A surface that mixes acidic side chains with exposed hydrophobic ones poses a double problem: a binder has to cover the greasy groups without stranding the neighboring charges away from water. The site considered here, on a DUF551 domain-containing protein from Microvirga, is such a surface, with phenylalanine, valine and isoleucine set among aspartates and glutamates.

The target sequence is: MTTGRWLDVSAAPRDGSPVLLWIQDDDSPPDFPVTVGFWETDEIFGVSFWRVFSAHGSSTDFDQHVRGWMPLPQVPDA

The starting binder is a nanobody with the sequence: DVQLQESGGGLVQAGGSLRLSCAASGSVSRFLVMGWWRQAPGKEREFVARISREGITVLADSVKGRFTISIDSAENTLALQMNRLKPEDTAVYYCFAYRDQPYWGQGTQVTVSS

The predicted pose of the binder on its target:
């Protein structure tokens, strides 16, 4: 069975829209290697980064470890 | 928890130099950005400088050309080199580090006399 293709992170939306992210950190493996995440900006401190959902809430520890992205599937029509 | 401790503050004459240091209780490589804010008496805290983990620096216009920010990964410290100090630089200087939220040090007093 062929799954979807991971897109290059450079093309990922940076407008805060949620997407699927593929995360890989061999030194500190994520709880969920594929999870929902979004680009977050804190303009007060001048940072922008990926925030991802994990088993215990959200995490920013994997910002440098995002390897690819995919759009979230749309909810089915009712 | 993230703990930050500033050092290097003090009294200096106008035109002089000081070097502030900020030690972190964990690898500085874990932070998205580190930097400095300052607060003069009766004023709101203001941004001074930041450095990203990729080494990109941003300085406030009021300190450009006079202040330099750097990270020493071997010593696990953030530094602020302050040259050609002016009386308006007098403030408490706070180190900050951003991981999932900002974390702050206790502050170090810098006083620049004329």
């Amino acid at each position: 069975m062929t799954t979807g293709r991971w897109l290059d992170v450079s093309a990922a939306p940076r407008d805060g829209s949620p997407v699927l992210l593929w995360i890989q950190d061999d030194d500190s493996p994520p709880d969920f290697p594929v999870t929902v995440g979004f680009w977050e900006t804190d303009e007060i401190f001048g940072v922008s980064f990926w925030r991802v959902f994990s088993a215990h809430g959200s995490s920013t520890d994997f910002d440098q470890h995002v390897r690819g992205w995919m759009p979230l599937p749309q909810v089915p029509d009712a | 928890d993230v703990q930050l401790q500033e050092s290097g503050g003090g009294l200096v004459q106008a035109g002089g130099s000081l070097r502030l240091s900020c030690a972190a209780s964990g690898s500085v490589s874990r932070f998205l950005v580190m930097g400095w804010w300052r607060q003069a008496p009766g004023k709101e805290r203001e941004f001074v400088a930041r450095i990203s983990r990729e080494g990109i620096t941003v300085l406030a216009d009021s300190v450009k050309g006079r202040f330099t920010i750097s990270i020493d990964s071997a010593e696990n410290t953030l530094a602020l080199q302050m040259n050609r100090l002016k009386p308006e630089d007098t403030a408490v200087y706070y180190c900050f580090a951003y991981r999932d939220q900002p974390y702050w040090g206790q502050g170090t007093q810098v006083t620049v006399s004329s």

All structures and binding outcomes described here come from computation, not from measurement. Residues are numbered sequentially along each chain, without an antibody numbering scheme.

In the starting model, the binder's Trp37, Phe96, Tyr98, Pro102 and Trp104 gather around Phe45, in a loop of the target. The binder's Arg30 and Arg53 form salt bridges with target Asp61 and Asp63, respectively. This design begins as the best design so far.

The first mutant carries Leu32→Ile in CDR1, where the leucine rests against target Phe49 and Asp63. It is predicted to bind far worse. No reliable pose emerges, so there are no new contacts to inspect. Isoleucine branches closer to the backbone than leucine does, and that shape may fit poorly in the interface as it stands.

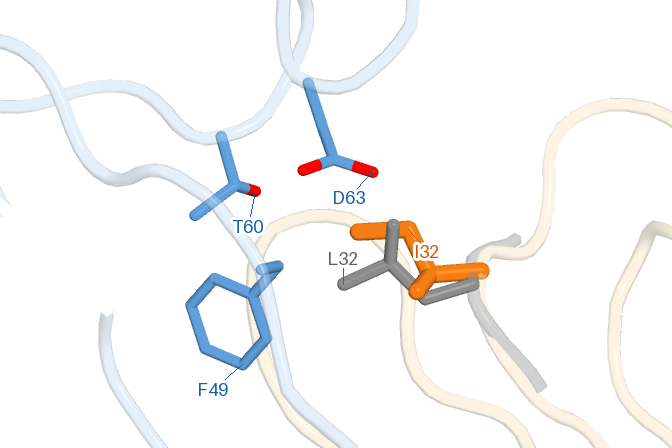
Leu32→Ile overlaid on the earlier pose, with the old side chain in gray, the new one in orange and target Phe49, Thr60 and Asp63 in blue. Only one of the repeated predictions is pictured each time, with dashes for its possible hydrogen bonds; a bond that most other predictions lack is treated as absent in the text.

The next mutant combines Arg53→Ala in CDR2 with Pro102→Phe in CDR3. The arginine pairs with target Asp63 and leans on Gln64, while the proline touches target Phe45. This mutant ranks far lower and cannot be placed on the target with confidence. Losing the salt bridge, replacing the compact proline, or both could be responsible.

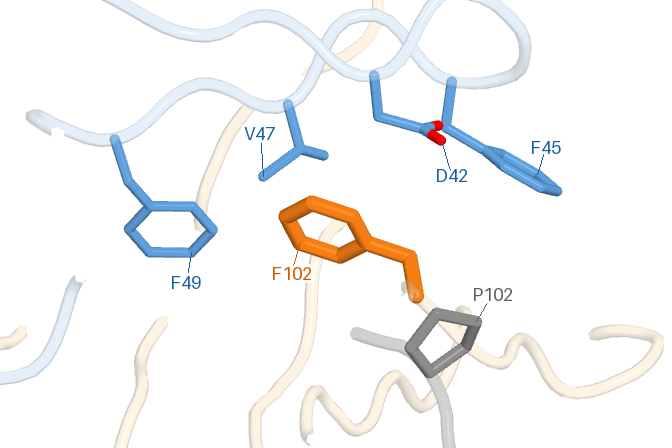
Pro102→Phe with target Asp42, Phe45, Val47 and Phe49.

Pro102→Tyr changes only the proline that lies against target Phe45. The edit is predicted to be very harmful, and the binding geometry becomes uncertain. An aromatic ring here is thus damaging even with binder Arg53 intact, perhaps because of its bulk, or because CDR3 loses the backbone restraint that proline supplies.

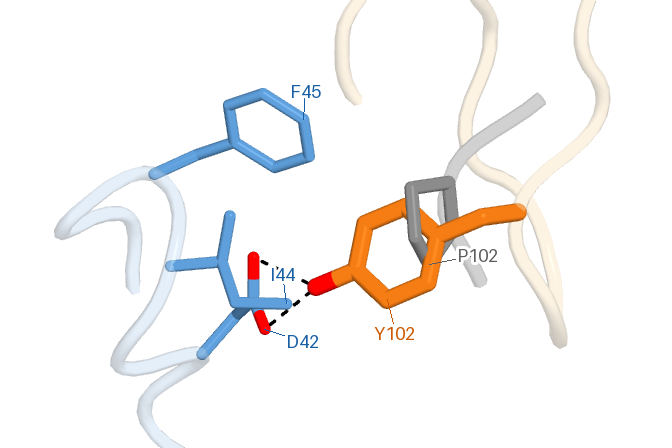
Pro102→Tyr with target Asp42, Ile44 and Phe45.

Also in CDR3, Tyr98→Asn replaces a residue that hydrogen-bonds to target Asp42 and spreads across Asp42, Phe45, Val47 and Phe49. The mutant is expected to be a much weaker binder, and it has no dependable pose. Asparagine can form hydrogen bonds, but it is probably too short and polar to cover the surface beneath the ring.

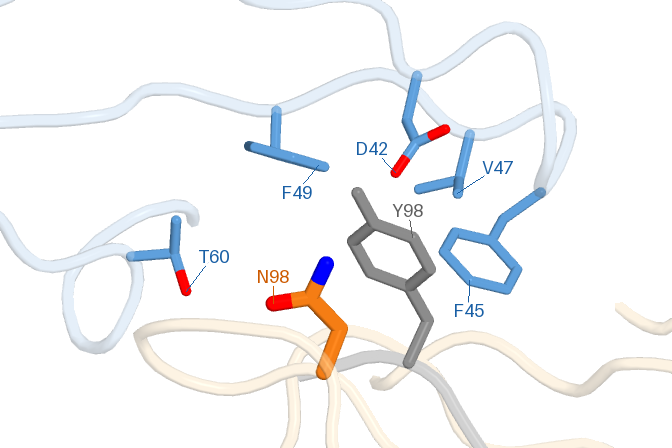
Tyr98→Asn with target Asp42, Phe45, Val47 and Phe49.

Arg50→Gln neutralizes a CDR2 residue that sits against target Gly46. The edit is predicted to be harmless but brings no advantage, so it is not kept. The glutamine only grazes target Phe45 and Gly46, while binder Arg99 gains a salt bridge to target Asp61. A positive charge at position 50 appears dispensable in this design.

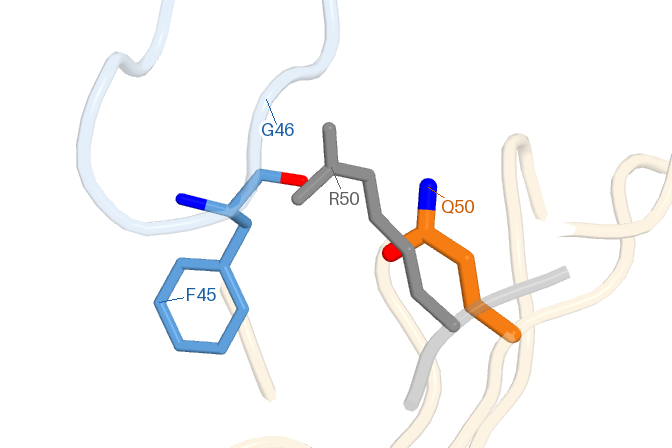
Arg50→Gln with target Phe45 and Gly46.

Arg50→Leu and Arg53→Ser together replace the CDR2 arginines, the first touching target Gly46 and the second Asp63 and Gln64. The modelled interface deteriorates sharply, leaving no trustworthy pose. Removing so much positive charge beside an acidic surface is a plausible cause, although the effects of the two edits cannot be separated.

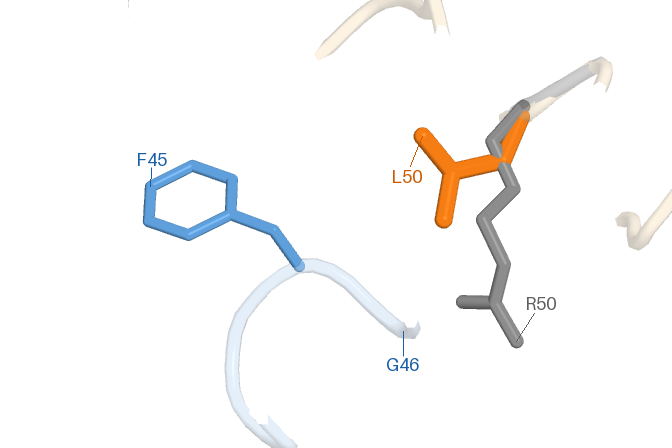
Arg50→Leu overlaid on the earlier pose, with target Phe45 and Gly46.

Pro102→Asp puts a small acidic residue where the proline meets target Phe45. This mutant is predicted to bind far worse, and its placement is unresolved. A carboxylate may be unwelcome near a phenyl ring on an acidic target, but charge would not explain the similar result with tyrosine.

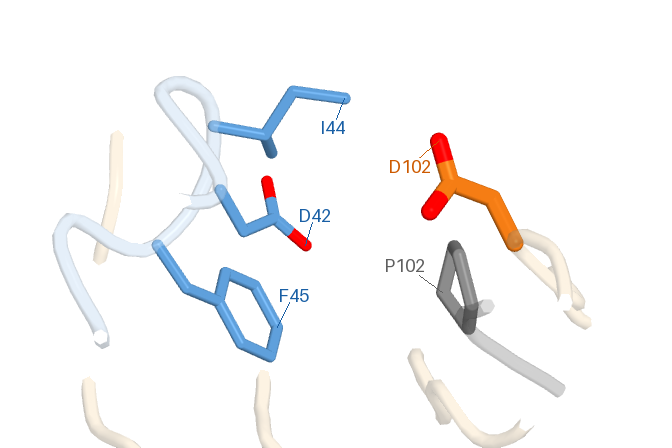
Pro102→Asp with target Asp42, Ile44 and Phe45.

Pro102→Asn gives the same contact with target Phe45 to a small, neutral side chain. It ranks far lower too, again without a credible pose. Since aromatic, acidic and neutral polar replacements all fare badly, the simplest inference is that proline itself matters, shaping CDR3 while offering a compact nonpolar surface.

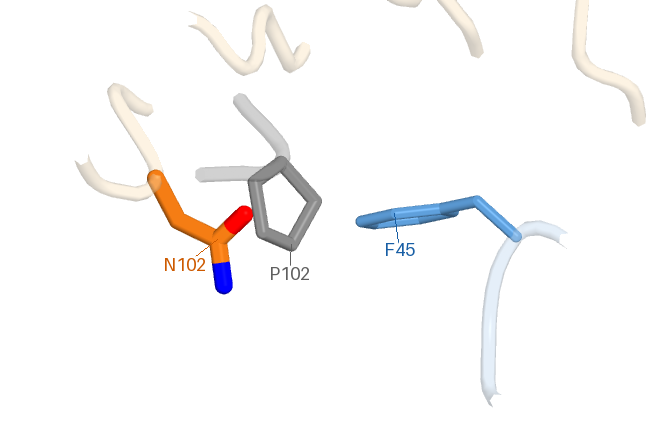
Pro102→Asn with target Phe45.

At the base of CDR3, Phe96→Val shrinks another residue that presses on target Phe45. The modelled interface improves, and this mutant becomes the best design so far. Val96 still touches target Phe45, binder Val33 and Phe47 now reach that ring too, and binder Leu32 meets target Thr60. Meanwhile, binder Tyr98 gives up its hydrogen bond to target Asp42 and its packing against Phe45 and Val47. The smaller side chain seems to let the target's ring settle differently into the binder's hydrophobic face.

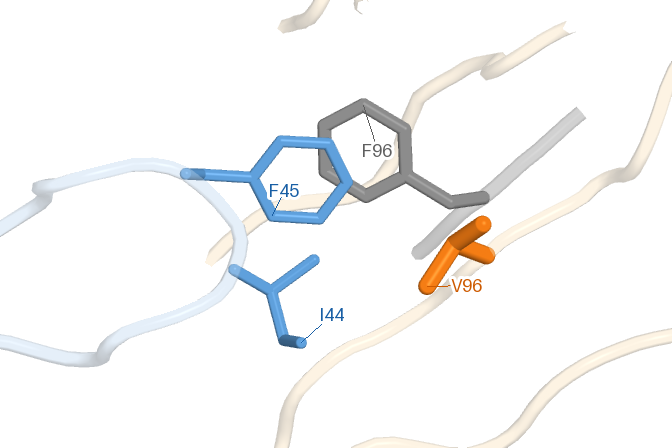
Phe96→Val with target Ile44 and Phe45.

With Val96 in place, Leu32→Ile is tried again, on a leucine that now touches target Phe49, Thr60 and Asp63. This time the edit is predicted to be helpful, and it is carried forward. Isoleucine keeps the Phe49 and Thr60 contacts and adds none, so the contacts alone do not explain the gain. The reversal shows how much an edit can depend on the rest of the design: the repacking around Val96 may suit a shape that did not fit before.

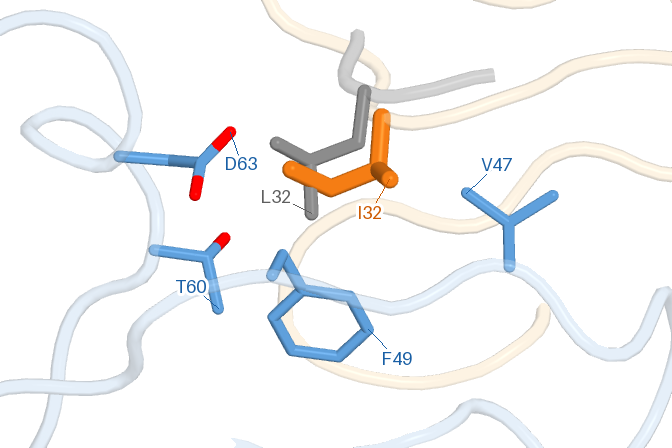
Leu32→Ile with target Val47, Phe49, Thr60 and Asp63.

Gly35→Met adds a long side chain at the end of CDR1, where the glycine scarcely reaches target Phe45. The mutant ranks lower and is set aside. Methionine does pack against Phe45, as does binder Tyr98, which also regains its hydrogen bond to target Asp42. However, binder Val33 and Phe47 lose hold of target Phe45, and binder Trp37 leaves target Ile44. The methionine probably takes up room that the target's loop would otherwise use.

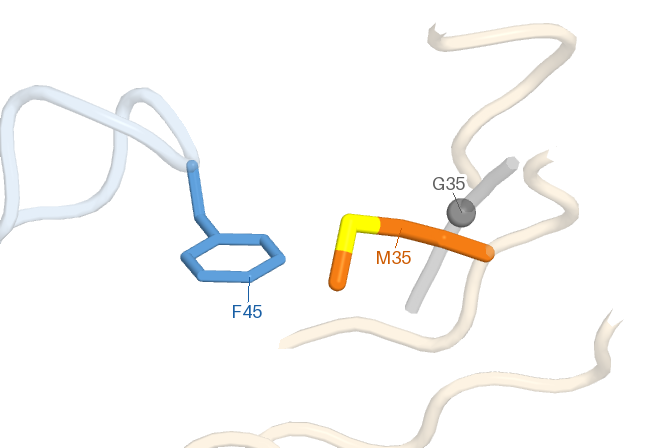
Gly35→Met with target Phe45.

Tyr98→Phe removes the hydroxyl from a residue that now hydrogen-bonds to target Glu40 and lies against Asp42 and Phe49. Predicted binding is essentially unchanged, and tyrosine stays. Phenylalanine preserves the packing, and binder Glu54 comes to rest on target Gln64. Taken with the earlier asparagine mutant, this suggests that the ring matters more than the hydrogen bond.

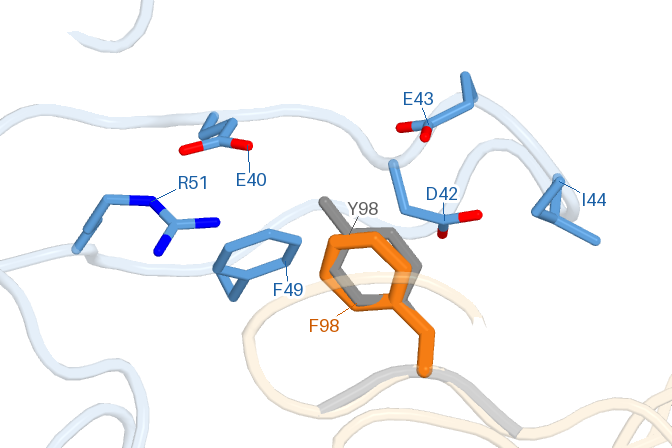
Tyr98→Phe with target Glu40, Asp42, Ile44 and Phe49.

In CDR1, Arg30→Phe replaces an arginine that at this stage only brushes target Asp61. The result is expected to be a far weaker binder. The phenylalanine finds no lasting contact, binder Arg53 slips off target Gln64, and the backbone hydrogen bonds from binder Arg99 and Asp100 to target Thr60 and Arg51 disappear. The arginine's charge may help position the binder over this acidic region even without close contact.

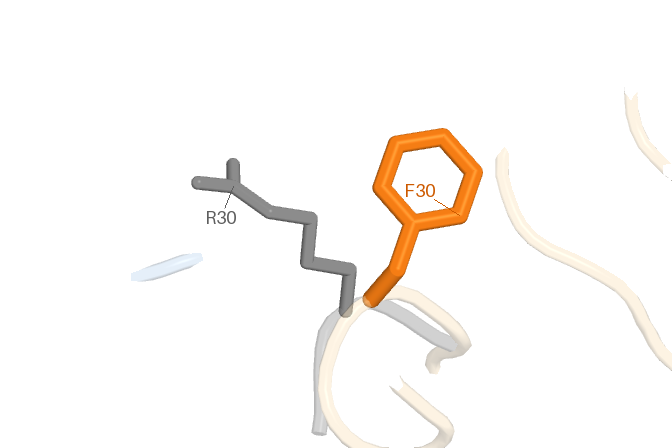
Arg30→Phe, with the earlier binder overlaid on the mutant's pose.

Another mutant pairs Ile32→Ala with Arg50→Tyr. The isoleucine contacts target Phe49 and Thr60, and the arginine now lies along target Phe45 and Val47. Together the edits are predicted to be harmful. Tyrosine keeps the arginine's partners, whereas alanine retains Phe49 but no longer reaches Thr60. Thinner packing at binder position 32 is a reasonable suspect, though neither edit is tested alone.

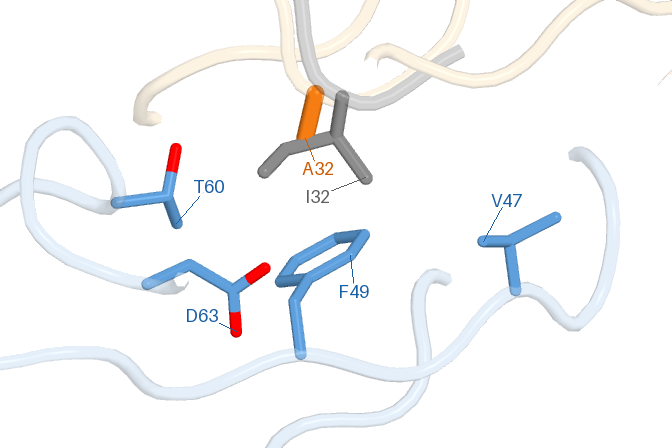
Ile32→Ala with target Val47, Phe49, Thr60 and Asp63.

Arg99→His alters a CDR3 residue that makes a backbone hydrogen bond to target Thr60 and a salt bridge with Asp61. The mutant is predicted to bind worse. Histidine keeps the backbone bond and forms hydrogen bonds of its own to Thr60 and Asp61, but the salt bridge is gone. A mostly neutral ring seems a poor substitute for a full positive charge here.

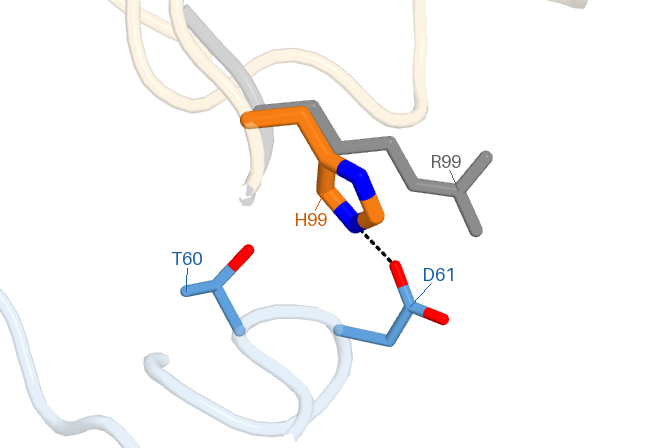
Arg99→His with target Thr60 and Asp61.

Val33→Ala in CDR1 comes together with Arg53→Asn in CDR2. The valine touches target Phe45 and Val47, while the arginine now hydrogen-bonds to the backbone of target Thr60 and rests on Gln64. This mutant ranks higher and becomes the best design so far. Alanine keeps the valine's partners, and asparagine hydrogen-bonds to target Asp63 while staying against Gln64.

Elsewhere, binder Arg30 gains a salt bridge to target Asp25 and settles against Asp61, hydrogen-bonding to its backbone. Binder Glu54 loses a hydrogen bond to target Gln64 but escapes the like charge of Asp63, and binder Trp37 parts from target Phe45. The shorter side chains may allow a better match of charges, but the credit belongs to the pair.

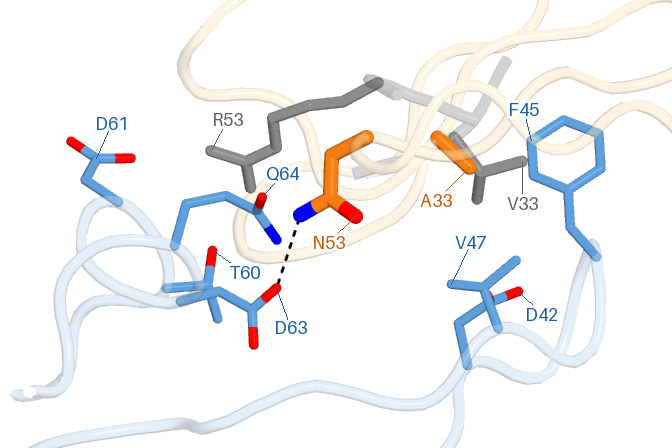
Val33→Ala and Arg53→Asn with target Phe45, Val47, Thr60, Asp63 and Gln64.

Ile32→Glu introduces a charge where the isoleucine now nestles among target Val47, Phe49, Thr60 and Asp63. The modelled interface deteriorates severely, and no convincing pose remains. Glutamate would probably have to shed water to enter this partly hydrophobic spot, where it would also face repulsion from Asp63.

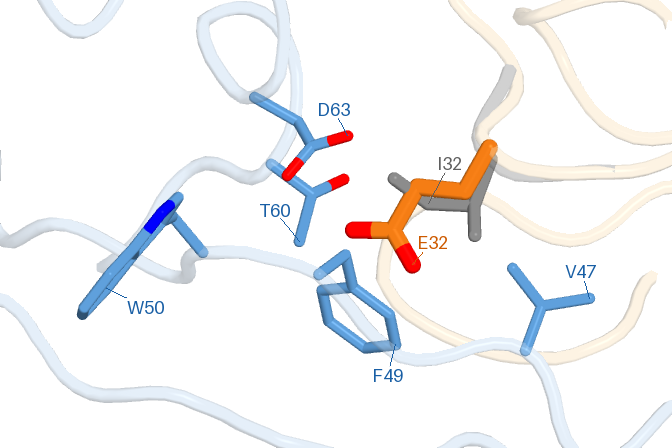
Ile32→Glu overlaid on the earlier pose, with target Val47, Phe49, Thr60 and Asp63.

Arg99→His returns in the updated design, where the arginine still engages target Thr60 through its backbone and Asp61 through its charge. Once more the mutant is expected to be a weaker binder. Histidine again trades the salt bridge for hydrogen bonds, and binder Asp100 loses a backbone hydrogen bond to target Thr60. The same result in two settings strengthens the case that the charge matters.

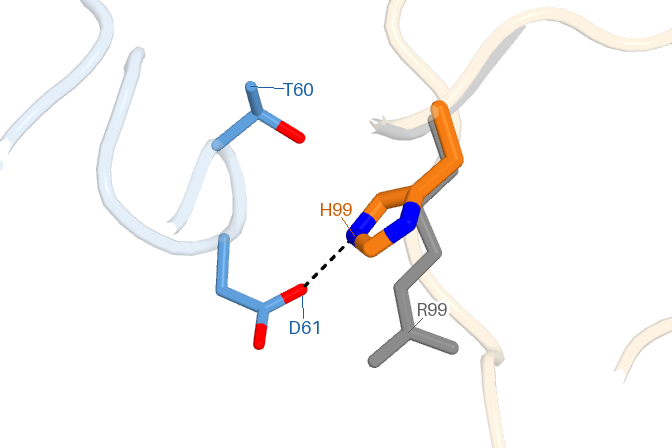
Arg99→His beside target Thr60 and Asp61.

Asp100→Tyr changes a CDR3 residue whose backbone hydrogen-bonds to target Arg51 and Thr60. The edit is predicted to be very harmful, with no well-defined complex to examine. Even a residue that binds through its backbone may need its side chain: aspartate could support the turn of the loop, or tyrosine could simply be too large.

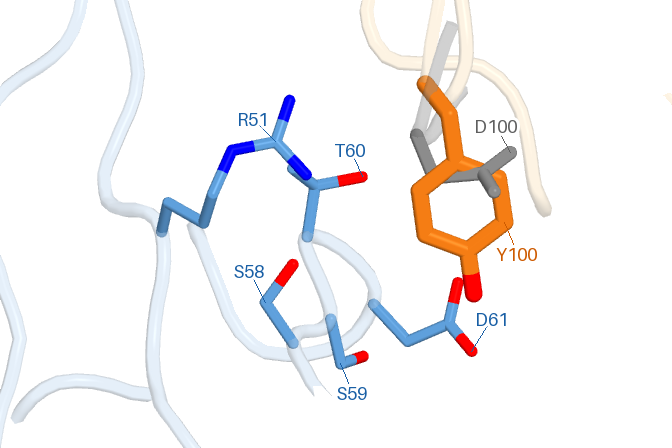
Asp100→Tyr with target Arg51, Ser58, Ser59, Thr60 and Asp61.

The best design overall carries Leu32→Ile, Val33→Ala, Arg53→Asn and Phe96→Val. It is predicted to bind far better than the starting nanobody, and its interface is modelled with confidence.

Its sequence is: DVQLQESGGGLVQAGGSLRLSCAASGSVSRFIAMGWWRQAPGKEREFVARISNEGITVLADSVKGRFTISIDSAENTLALQMNRLKPEDTAVYYCVAYRDQPYWGQGTQVTVSS

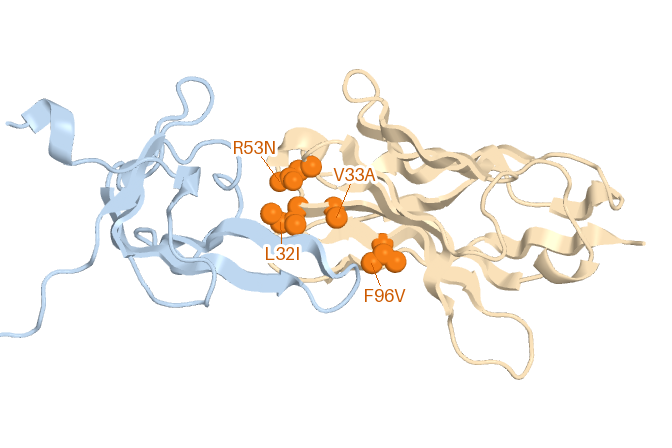
The whole final complex, with the target in pale blue, the binder in pale orange and the side chains that differ from the start as orange spheres.

Against this target, the predictions favor a binder that offers a roomy hydrophobic surface to the loop bearing Ile44 and Phe45. Binder Ala33, Phe47, Arg50 and Val96 surround target Phe45, while binder Trp37 and Pro102 meet target Ile44. Smaller residues suit parts of this surface, with valine preferred to phenylalanine at binder position 96 and glycine to methionine at 35. Over target Phe49, the models favor a branched aliphatic residue at binder position 32, with isoleucine preferred only once Val96 is present, and an aromatic ring at 98, whose hydroxyl appears optional.

For the acidic loops, the predictions favor binder Arg30 and Arg99, facing target Asp25 and Asp61. A neutral hydrogen-bonding Asn53 can serve against target Asp63, at least alongside binder Ala33. In CDR3 they favor keeping Pro102 and Asp100, along with the backbone hydrogen bonds to target Arg51 and Thr60. The changes they disfavor are crowding target Phe45, placing an acid at binder position 32, giving up the positive charge at 30 or 99, and replacing the residues that appear to shape CDR3.